Q: The target is Right origin-binding protein, with this sequence: MNTGAFIHDLLGWIDNNLDSRLDIDTVSRRAGYSKWHLQRIFKEHTGYPLAEYIRAQKLQKSVERLAQSDEPILNVAIALGFDSQQSFNRSFKRQFGQAPGAWRRSIGCAQTQGLRQQSAPLSDKGLRSQR

The starting binder is a nanobody: EVQLVESGGGLVQAGGSLRLSCAASGFTSNTFYSGWYRQAPGKQRVVVASIFLNGYINYPDSVKGRFTISRDNAKNTVYLQMNSLKPEDTAVYYCAKFLSPGSTELHWGQGTQVTVSS

A model of the two together, with the target as the first chain:
Amino acid sequence: MNTGAFIHDLLGWIDNNLDSRLDIDTVSRRAGYSKWHLQRIFKEHTGYPLAEYIRAQKLQKSVERLAQSDEPILNVAIALGFDSQQSFNRSFKRQFGQAPGAWRRSIGCAQTQGLRQQSAPLSDKGLRSQR
Amino acid sequence: EVQLVESGGGLVQAGGSLRLSCAASGFTSNTFYSGWYRQAPGKQRVVVASIFLNGYINYPDSVKGRFTISRDNAKNTVYLQMNSLKPEDTAVYYCAKFLSPGSTELHWGQGTQVTVSS
Repeated sequence: MNTGAFIHDLLGWIDNNLDSRLDIDTVSRRAGYSKWHLQRIFKEHTGYPLAEYIRAQKLQKSVERLAQSDEPILNVAIALGFDSQQSFNRSFKRQFGQAPGAWRRSIGCAQTQGLRQQSAPLSDKGLRSQR
Repeated sequence: EVQLVESGGGLVQAGGSLRLSCAASGFTSNTFYSGWYRQAPGKQRVVVASIFLNGYINYPDSVKGRFTISRDNAKNTVYLQMNSLKPEDTAVYYCAKFLSPGSTELHWGQGTQVTVSS
């Protein structure tokens, strides 16, 4: 496998393993390269530092989690390996221009959206909200 | 030097459509994130469309089904198609990009006014 094909496969693996344990050390062990060599070839082939890619993808994953539920923002931060909610909030706002709470309020919950578009679940035979 | 320039805003009647464009200069092709935001008078700037590195797209409920974000990576340009416009959509619209490894912050355009009359 040439280096370009290896990096392509590595990107897919990273995107499928976005959790609290994903960091440069984990990727380096998976890849079988030293951290220094891996970071160099990753930047050469992708144009961006490996650590920055991992953080950006974790933050992207957090957008999905925030849209899907009302889970506490701290839980999202921990699940993606951030040291604190403050660190997560700052990184999130830097990348997306809003704090996570404000982001969630503006995008709404996908489950709430589905219920609202149905206009009301079926009720008993009397007065029913929209169905 | 990195610059984002929005265009396509203006005055439109309710029910109408507008297409916003955000042309980027001084950029390489490595964009982690692009988004459209709007700010109504006296309110916070909020996201109305986002497109991520892997192509994932997200919209708030208030515009879902009416707004469509798209991108042309060869032109380093991102678009917002706005249909079925409502007076509530009146705002200054901003594009923003989080770029390549040399960037430590989100880059913003100057904004373009969208006014929807009833």

How does it sit on the target?

A: Every structure and effect on binding here is computed, not measured. Numbering is sequential along each chain, not an antibody scheme. In the binder's CDR1, Phe32 lies against target Tyr48, Tyr53 and Ala56, and Tyr33 against target Phe96 and Trp103. CDR2 covers the area around target Gln60 and Val63, while CDR3 reaches target Tyr48 and Gln95. The framework adds hydrogen bonds to target Phe96, Gln98 and Ile107. This design is our first baseline.

Q: What does Y56V do?

A: Binder Tyr56, in CDR2, rests against target Glu64. The predicted effect is strongly negative. No reliable pose emerges, so new contacts cannot be read. Valine may give up the ring's packing without offering a polar contact in return.

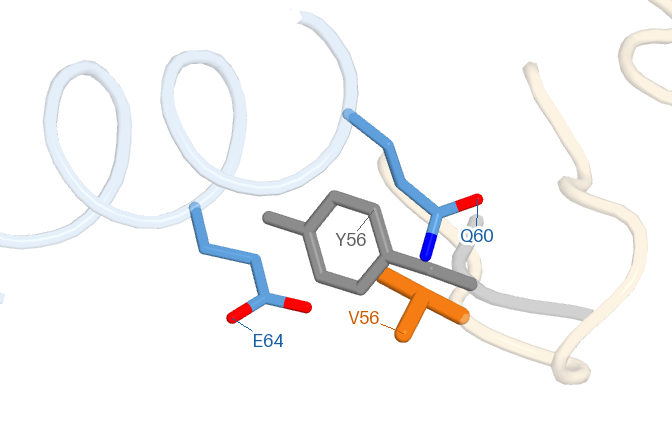
Y56V near target Gln60 and Glu64, with the old side chain gray, the new one orange and target residues blue. These views use one predicted model apiece and draw its polar contacts as dashes; the discussion ignores those that don't recur across predictions.

Q: And N58V/F98R?

A: Binder Asn58 in CDR2 grazes target Ala67 and Ile107, and Phe98 in CDR3 leans on target Gln95. The pair has a large negative predicted effect, leaving the binder's placement uncertain. This mutant cannot separate the two swaps.

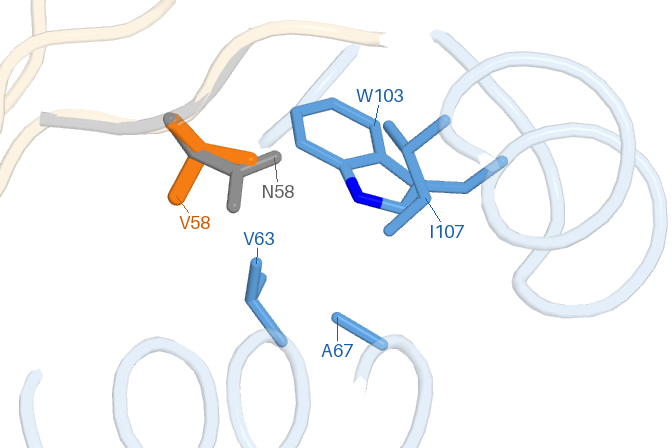
N58V among target Val63, Ala67, Trp103 and Ile107.

Q: How about Y59R/F98Y?

A: Binder Tyr59 in CDR2 only brushes target Ile107, while binder Phe98 meets target Gln95. The predicted effect is positive, and this becomes the baseline. Arg59 stays marginal, but Tyr98 lies against both target Arg94 and Gln95. Hydrogen bonds appear from binder Asn58, Ser100 and the Thr104 backbone to target Trp103, Glu52 and Arg94, respectively, while binder Pro101 loses its packing with target Tyr48. A ring with a polar tip plausibly suits this polar patch, though neither swap is isolated.

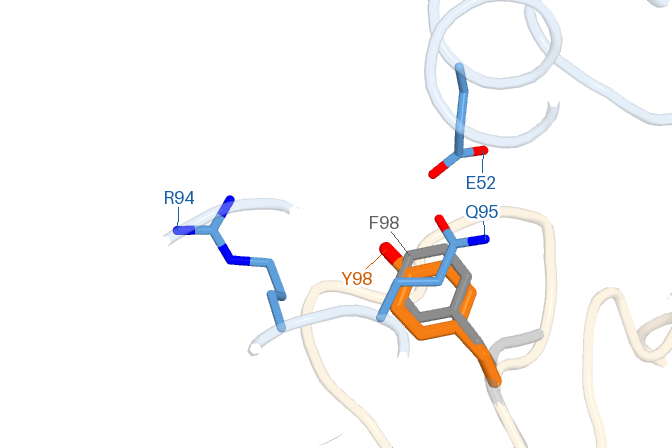
F98Y beside target Glu52, Arg94 and Gln95.

Q: What happens with N58I/Y98R?

A: Binder Asn58 now hydrogen-bonds to target Trp103 and contacts Val63 and Ile107 there; binder Tyr98 covers target Arg94 and Gln95. The prediction is sharply negative, with no dependable pose. Either the lost hydrogen bond or the replaced ring could be responsible, though arginine at 98 is a recurring suspect.

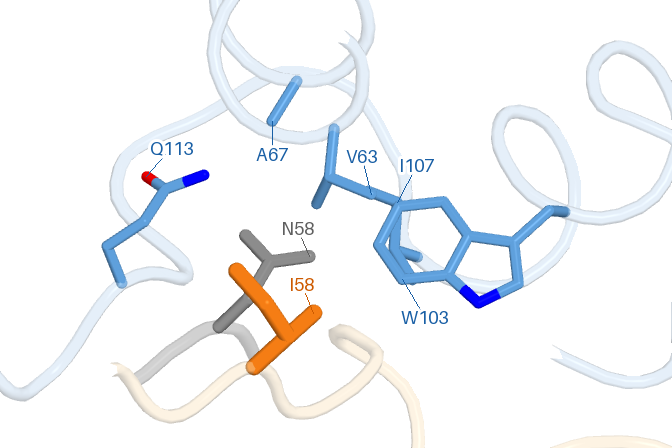
N58I with target Val63, Ala67, Trp103 and Ile107.

Q: What about Y33A/T104P?

A: Binder Tyr33 sits against target Phe96 and Trp103, and the backbone of Thr104 in CDR3 bonds to target Arg94. The predicted effect is very negative, and the complex is poorly defined. Alanine removes an aromatic ring and proline restricts the backbone, so either could disturb the fit.

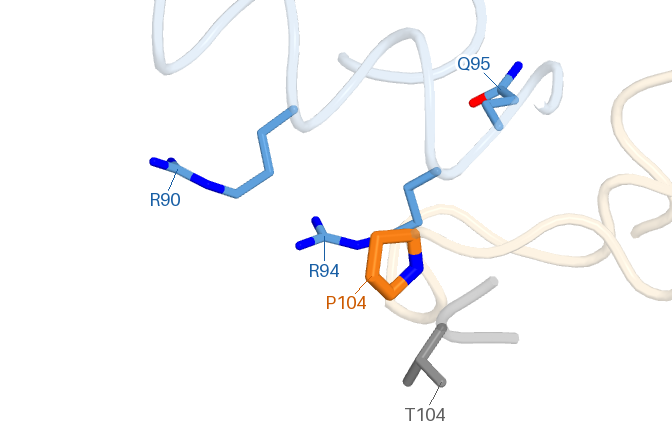
T104P near target Arg90, Arg94 and Gln95.

Q: How does G102Q fare?

A: Gly102, in CDR3, scarcely reaches target Glu52. Its replacement has a strongly negative predicted effect and yields no trustworthy pose. The contacts do not explain this; perhaps the loop needs a backbone shape that glycine adopts more easily.

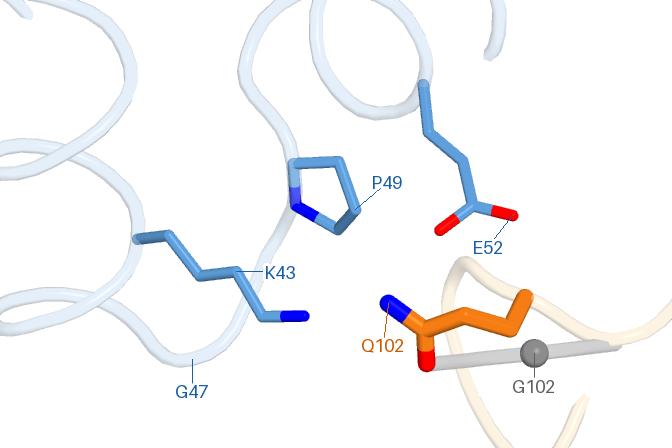
G102Q with target Lys43, Gly47, Pro49 and Glu52.

Q: And F52W?

A: Binder Phe52, in CDR2, nestles among target Gln60, Val63 and Phe96. The predicted effect is negative by a wide margin, with no convincing placement. Tryptophan is still aromatic, so its larger ring system probably does not fit the space.

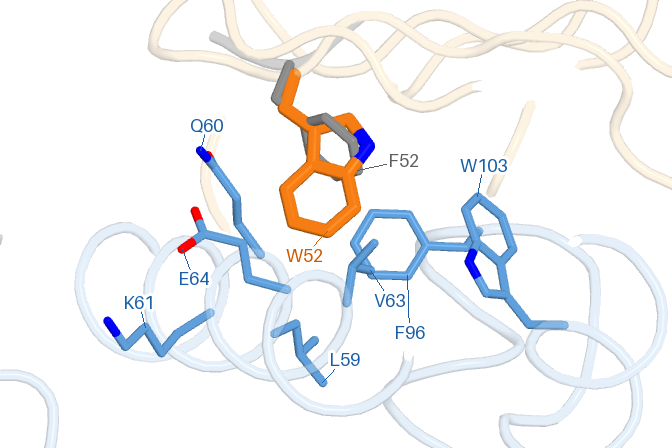
F52W among target Gln60, Val63, Phe96 and Trp103.

Q: What does F32I/Y33W do?

A: Binder Phe32 contacts target Tyr48, Glu52, Tyr53 and Ala56, and its neighbour Tyr33 contacts target Phe96 and Trp103. Together the swaps are heavily negative in the prediction, and the pose is unresolved. Losing one ring or enlarging the other may spoil CDR1's fit.

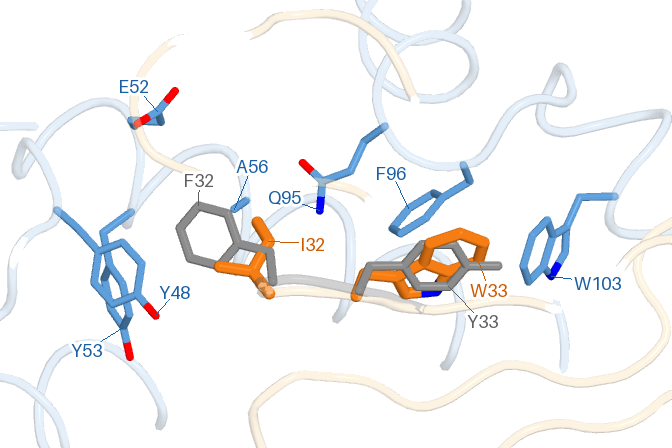
F32I/Y33W with target Tyr48, Tyr53, Phe96 and Trp103.

Q: What about Y98R alone?

A: It replaces the binder ring lying on target Arg94 and Gln95. The predicted effect is strongly negative, again without a reliable pose. Arginine probably sacrifices packing while bringing a positive charge close to target Arg94. It could therefore account for both earlier mutants containing Arg98, leaving their swaps at 58 unjudged.

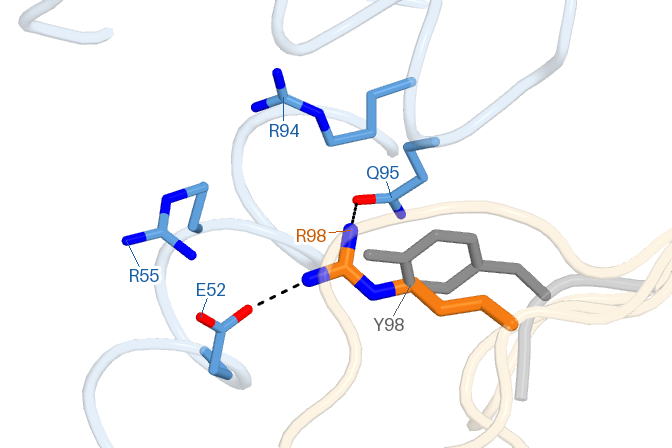
Y98R near target Glu52, Arg55, Arg94 and Gln95.

Q: And N58V alone?

A: Binder Asn58 touches target Val63 and Ile107 and bonds to target Trp103. Here the predicted effect is positive, and Val58 joins the baseline. It rests on target Ile107, but the bond to Trp103 is gone, as is the one from binder Thr104 to target Arg94. The contacts alone do not explain the gain. A small nonpolar side chain may be cheaper to bury beside this hydrophobic patch than an amide.

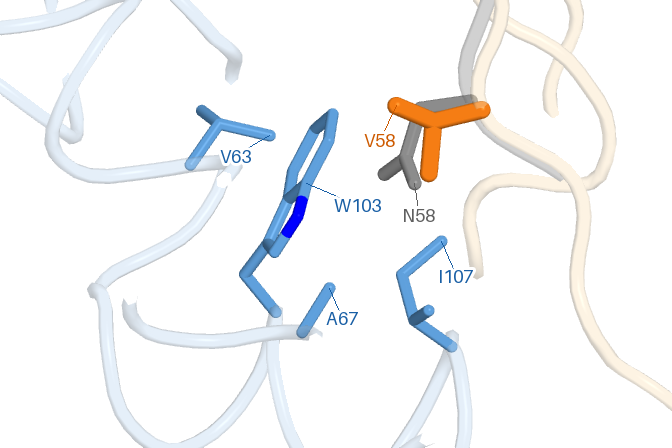
N58V beside target Val63, Ala67, Trp103 and Ile107.

Q: How does V58Y/T104I fare?

A: Binder Val58 leans on target Ile107, and binder Thr104 now just skims target Arg94. A large negative effect is predicted, with no settled pose. Tyrosine may crowd the patch, although the CDR3 swap could also be responsible.

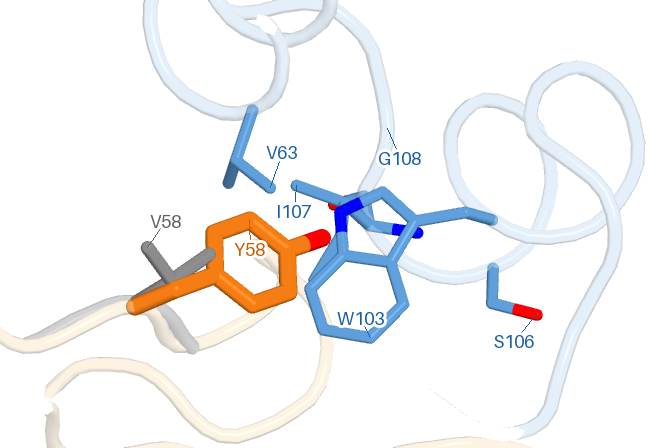
V58Y among target Val63, Trp103, Ser106 and Ile107.

Q: What happens with F32T/T104Y?

A: In this baseline, binder Phe32 lies on target Tyr53 and Ala56, and binder Thr104 has only its slight contact with target Arg94. The predicted effect is sharply negative and the placement doubtful. Losing the ring at 32 is a plausible cause, but so is added bulk at 104.

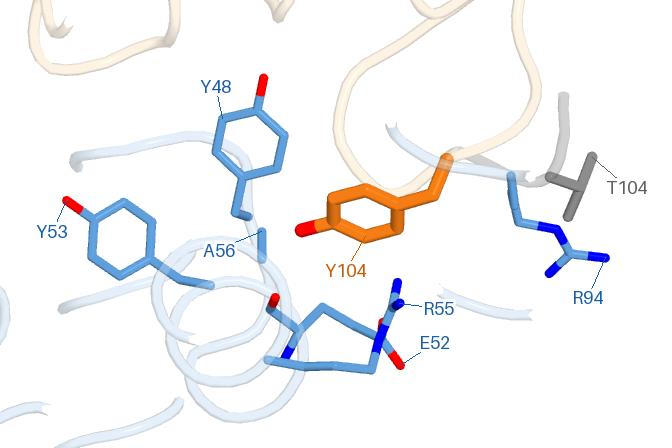
T104Y with target Tyr48, Glu52, Tyr53 and Arg94.

Q: And Y98R/L106I?

A: Binder Tyr98 covers target Arg94 and Gln95, while Leu106 in CDR3 lightly brushes the target from Arg94 to Gly97. The prediction is strongly negative, with no credible pose. Arg98 is probably enough to explain it, so this says little about isoleucine at 106.

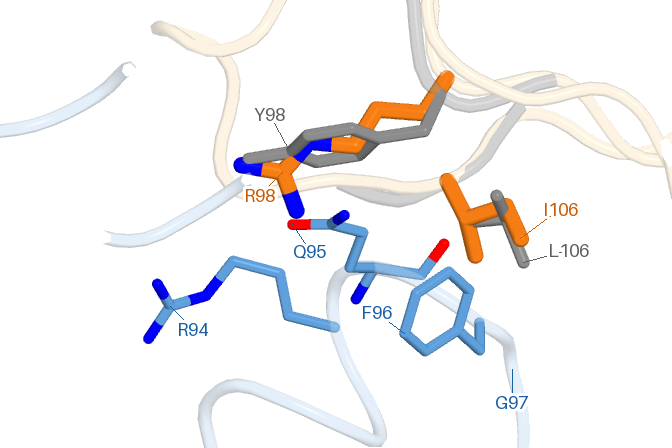
Y98R/L106I beside target Arg94, Gln95, Phe96 and Gly97.

Q: What does P101L do?

A: Binder Pro101, in CDR3, grazes target Pro49 and Glu52. The predicted effect is roughly neutral, so the baseline keeps proline. Leucine settles against target Pro49, the pose shifts, and the binder's Thr104 backbone regains its bond to target Arg94. These gains may be offset by the rearrangement or by losing proline's rigidity.

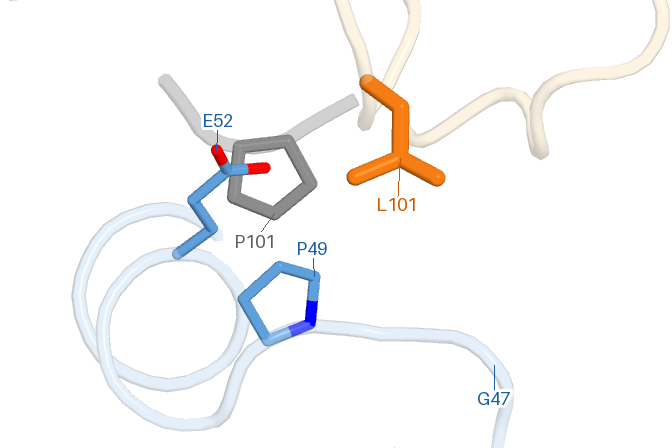
P101L near target Gly47, Pro49 and Glu52.

Q: How about S50L/P101Y?

A: Binder Ser50, in CDR2, is just within reach of target Trp103, as binder Pro101 is of target Pro49 and Glu52. The predicted effect is very negative, and no clear pose results. Both swaps add bulk, possibly where there is little room for it.

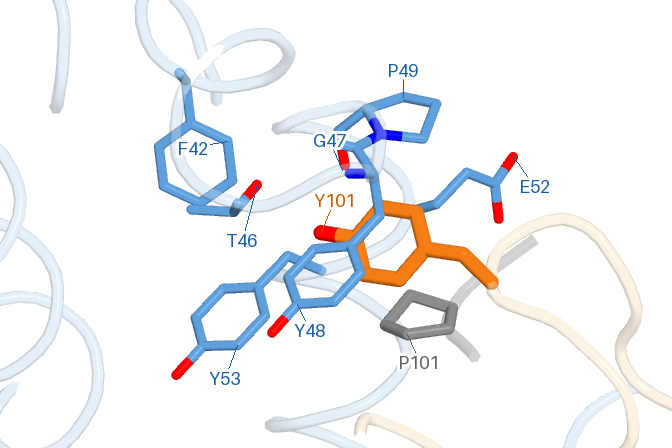
P101Y with target Tyr48, Pro49, Glu52 and Tyr53.

Q: What about Y56T/L106A?

A: Binder Tyr56 rests on target Glu64, and binder Leu106 skims target Arg94 through Gly97. This mutant's predicted effect is positive, making it the baseline. Thr56 hydrogen-bonds to target Gln60, and Ala106 forms a backbone-to-backbone bond with target Arg94. In the framework, Tyr37 gains packing and Arg45 a backbone bond with target Gln98, while Val46 meets target Ser106.

Threonine resembles valine in shape but has a hydroxyl, which may explain the contrast with Y56V, and alanine may let the backbones approach. Neither swap is isolated, however, and Y56V belongs to a different baseline.

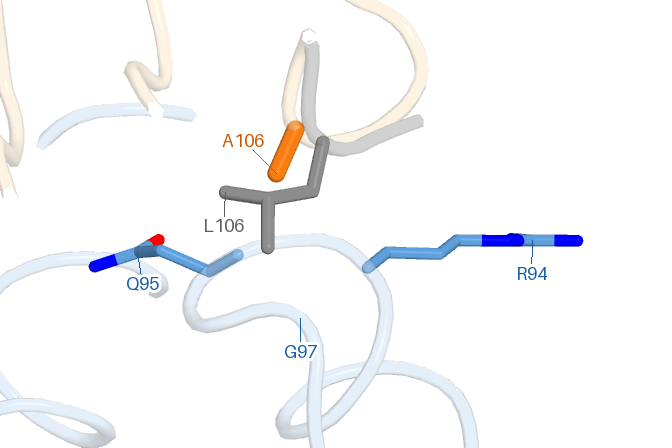
L106A beside target Arg94, Gln95 and Gly97.

Q: And Y33I/T56R?

A: Binder Tyr33 lies against target Phe96, and binder Thr56 bonds to target Gln60. The predicted effect is strongly negative, with no dependable pose. Isoleucine may fail to replace the ring's packing, or arginine may be too long to keep that bond.

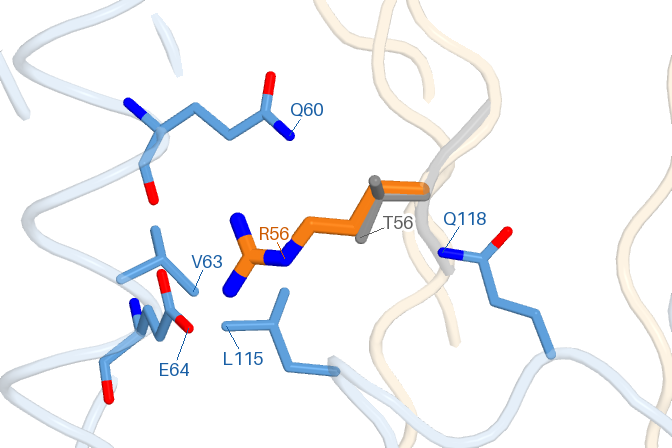
T56R near target Gln60, Val63 and Glu64.

Q: Which design comes out best overall?

A: The one carrying Y56T/N58V/Y59R/F98Y/L106A. Relative to the start, the predicted effect is strongly positive, and the interface is modelled with confidence.

Its sequence is: EVQLVESGGGLVQAGGSLRLSCAASGFTSNTFYSGWYRQAPGKQRVVVASIFLNGTIVRPDSVKGRFTISRDNAKNTVYLQMNSLKPEDTAVYYCAKYLSPGSTEAHWGQGTQVTVSS

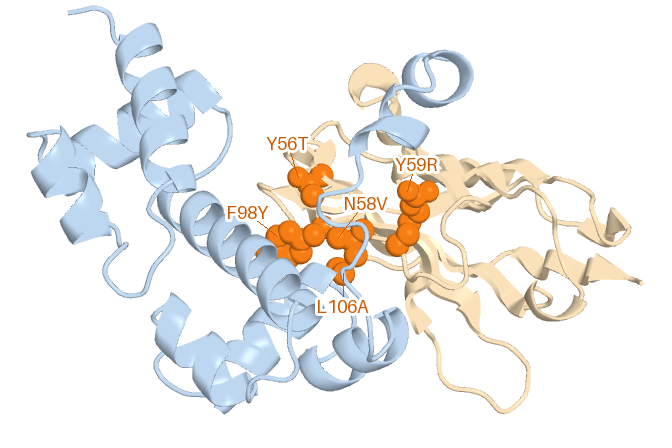
The final complex, with the target pale blue, the binder pale orange and side chains that differ from the start as orange spheres.

Q: What does this target want from a binder?

A: The predictions favor an aromatic core: binder Phe32 against target Tyr48 and Tyr53, binder Tyr33 and Phe52 around target Phe96, and binder Tyr98 against target Arg94 and Gln95. Single swaps support the choices at 52 and 98, whereas the evidence at 32 and 33 comes only from paired swaps.

Around that core they favor small side chains: nonpolar valine at binder 58 beside target Ile107 and, taken together, threonine at 56 bonding to target Gln60 and alanine at 106 with its backbone bonded to target Arg94. The framework completes the interface along target Gln98, Trp103 and Ile107.

They disfavor arginine at binder 98, tryptophan at 52, valine at 56 and glutamine in place of Gly102. Bulky additions at 50, 58 or 104 also look risky, though each comes only alongside another swap.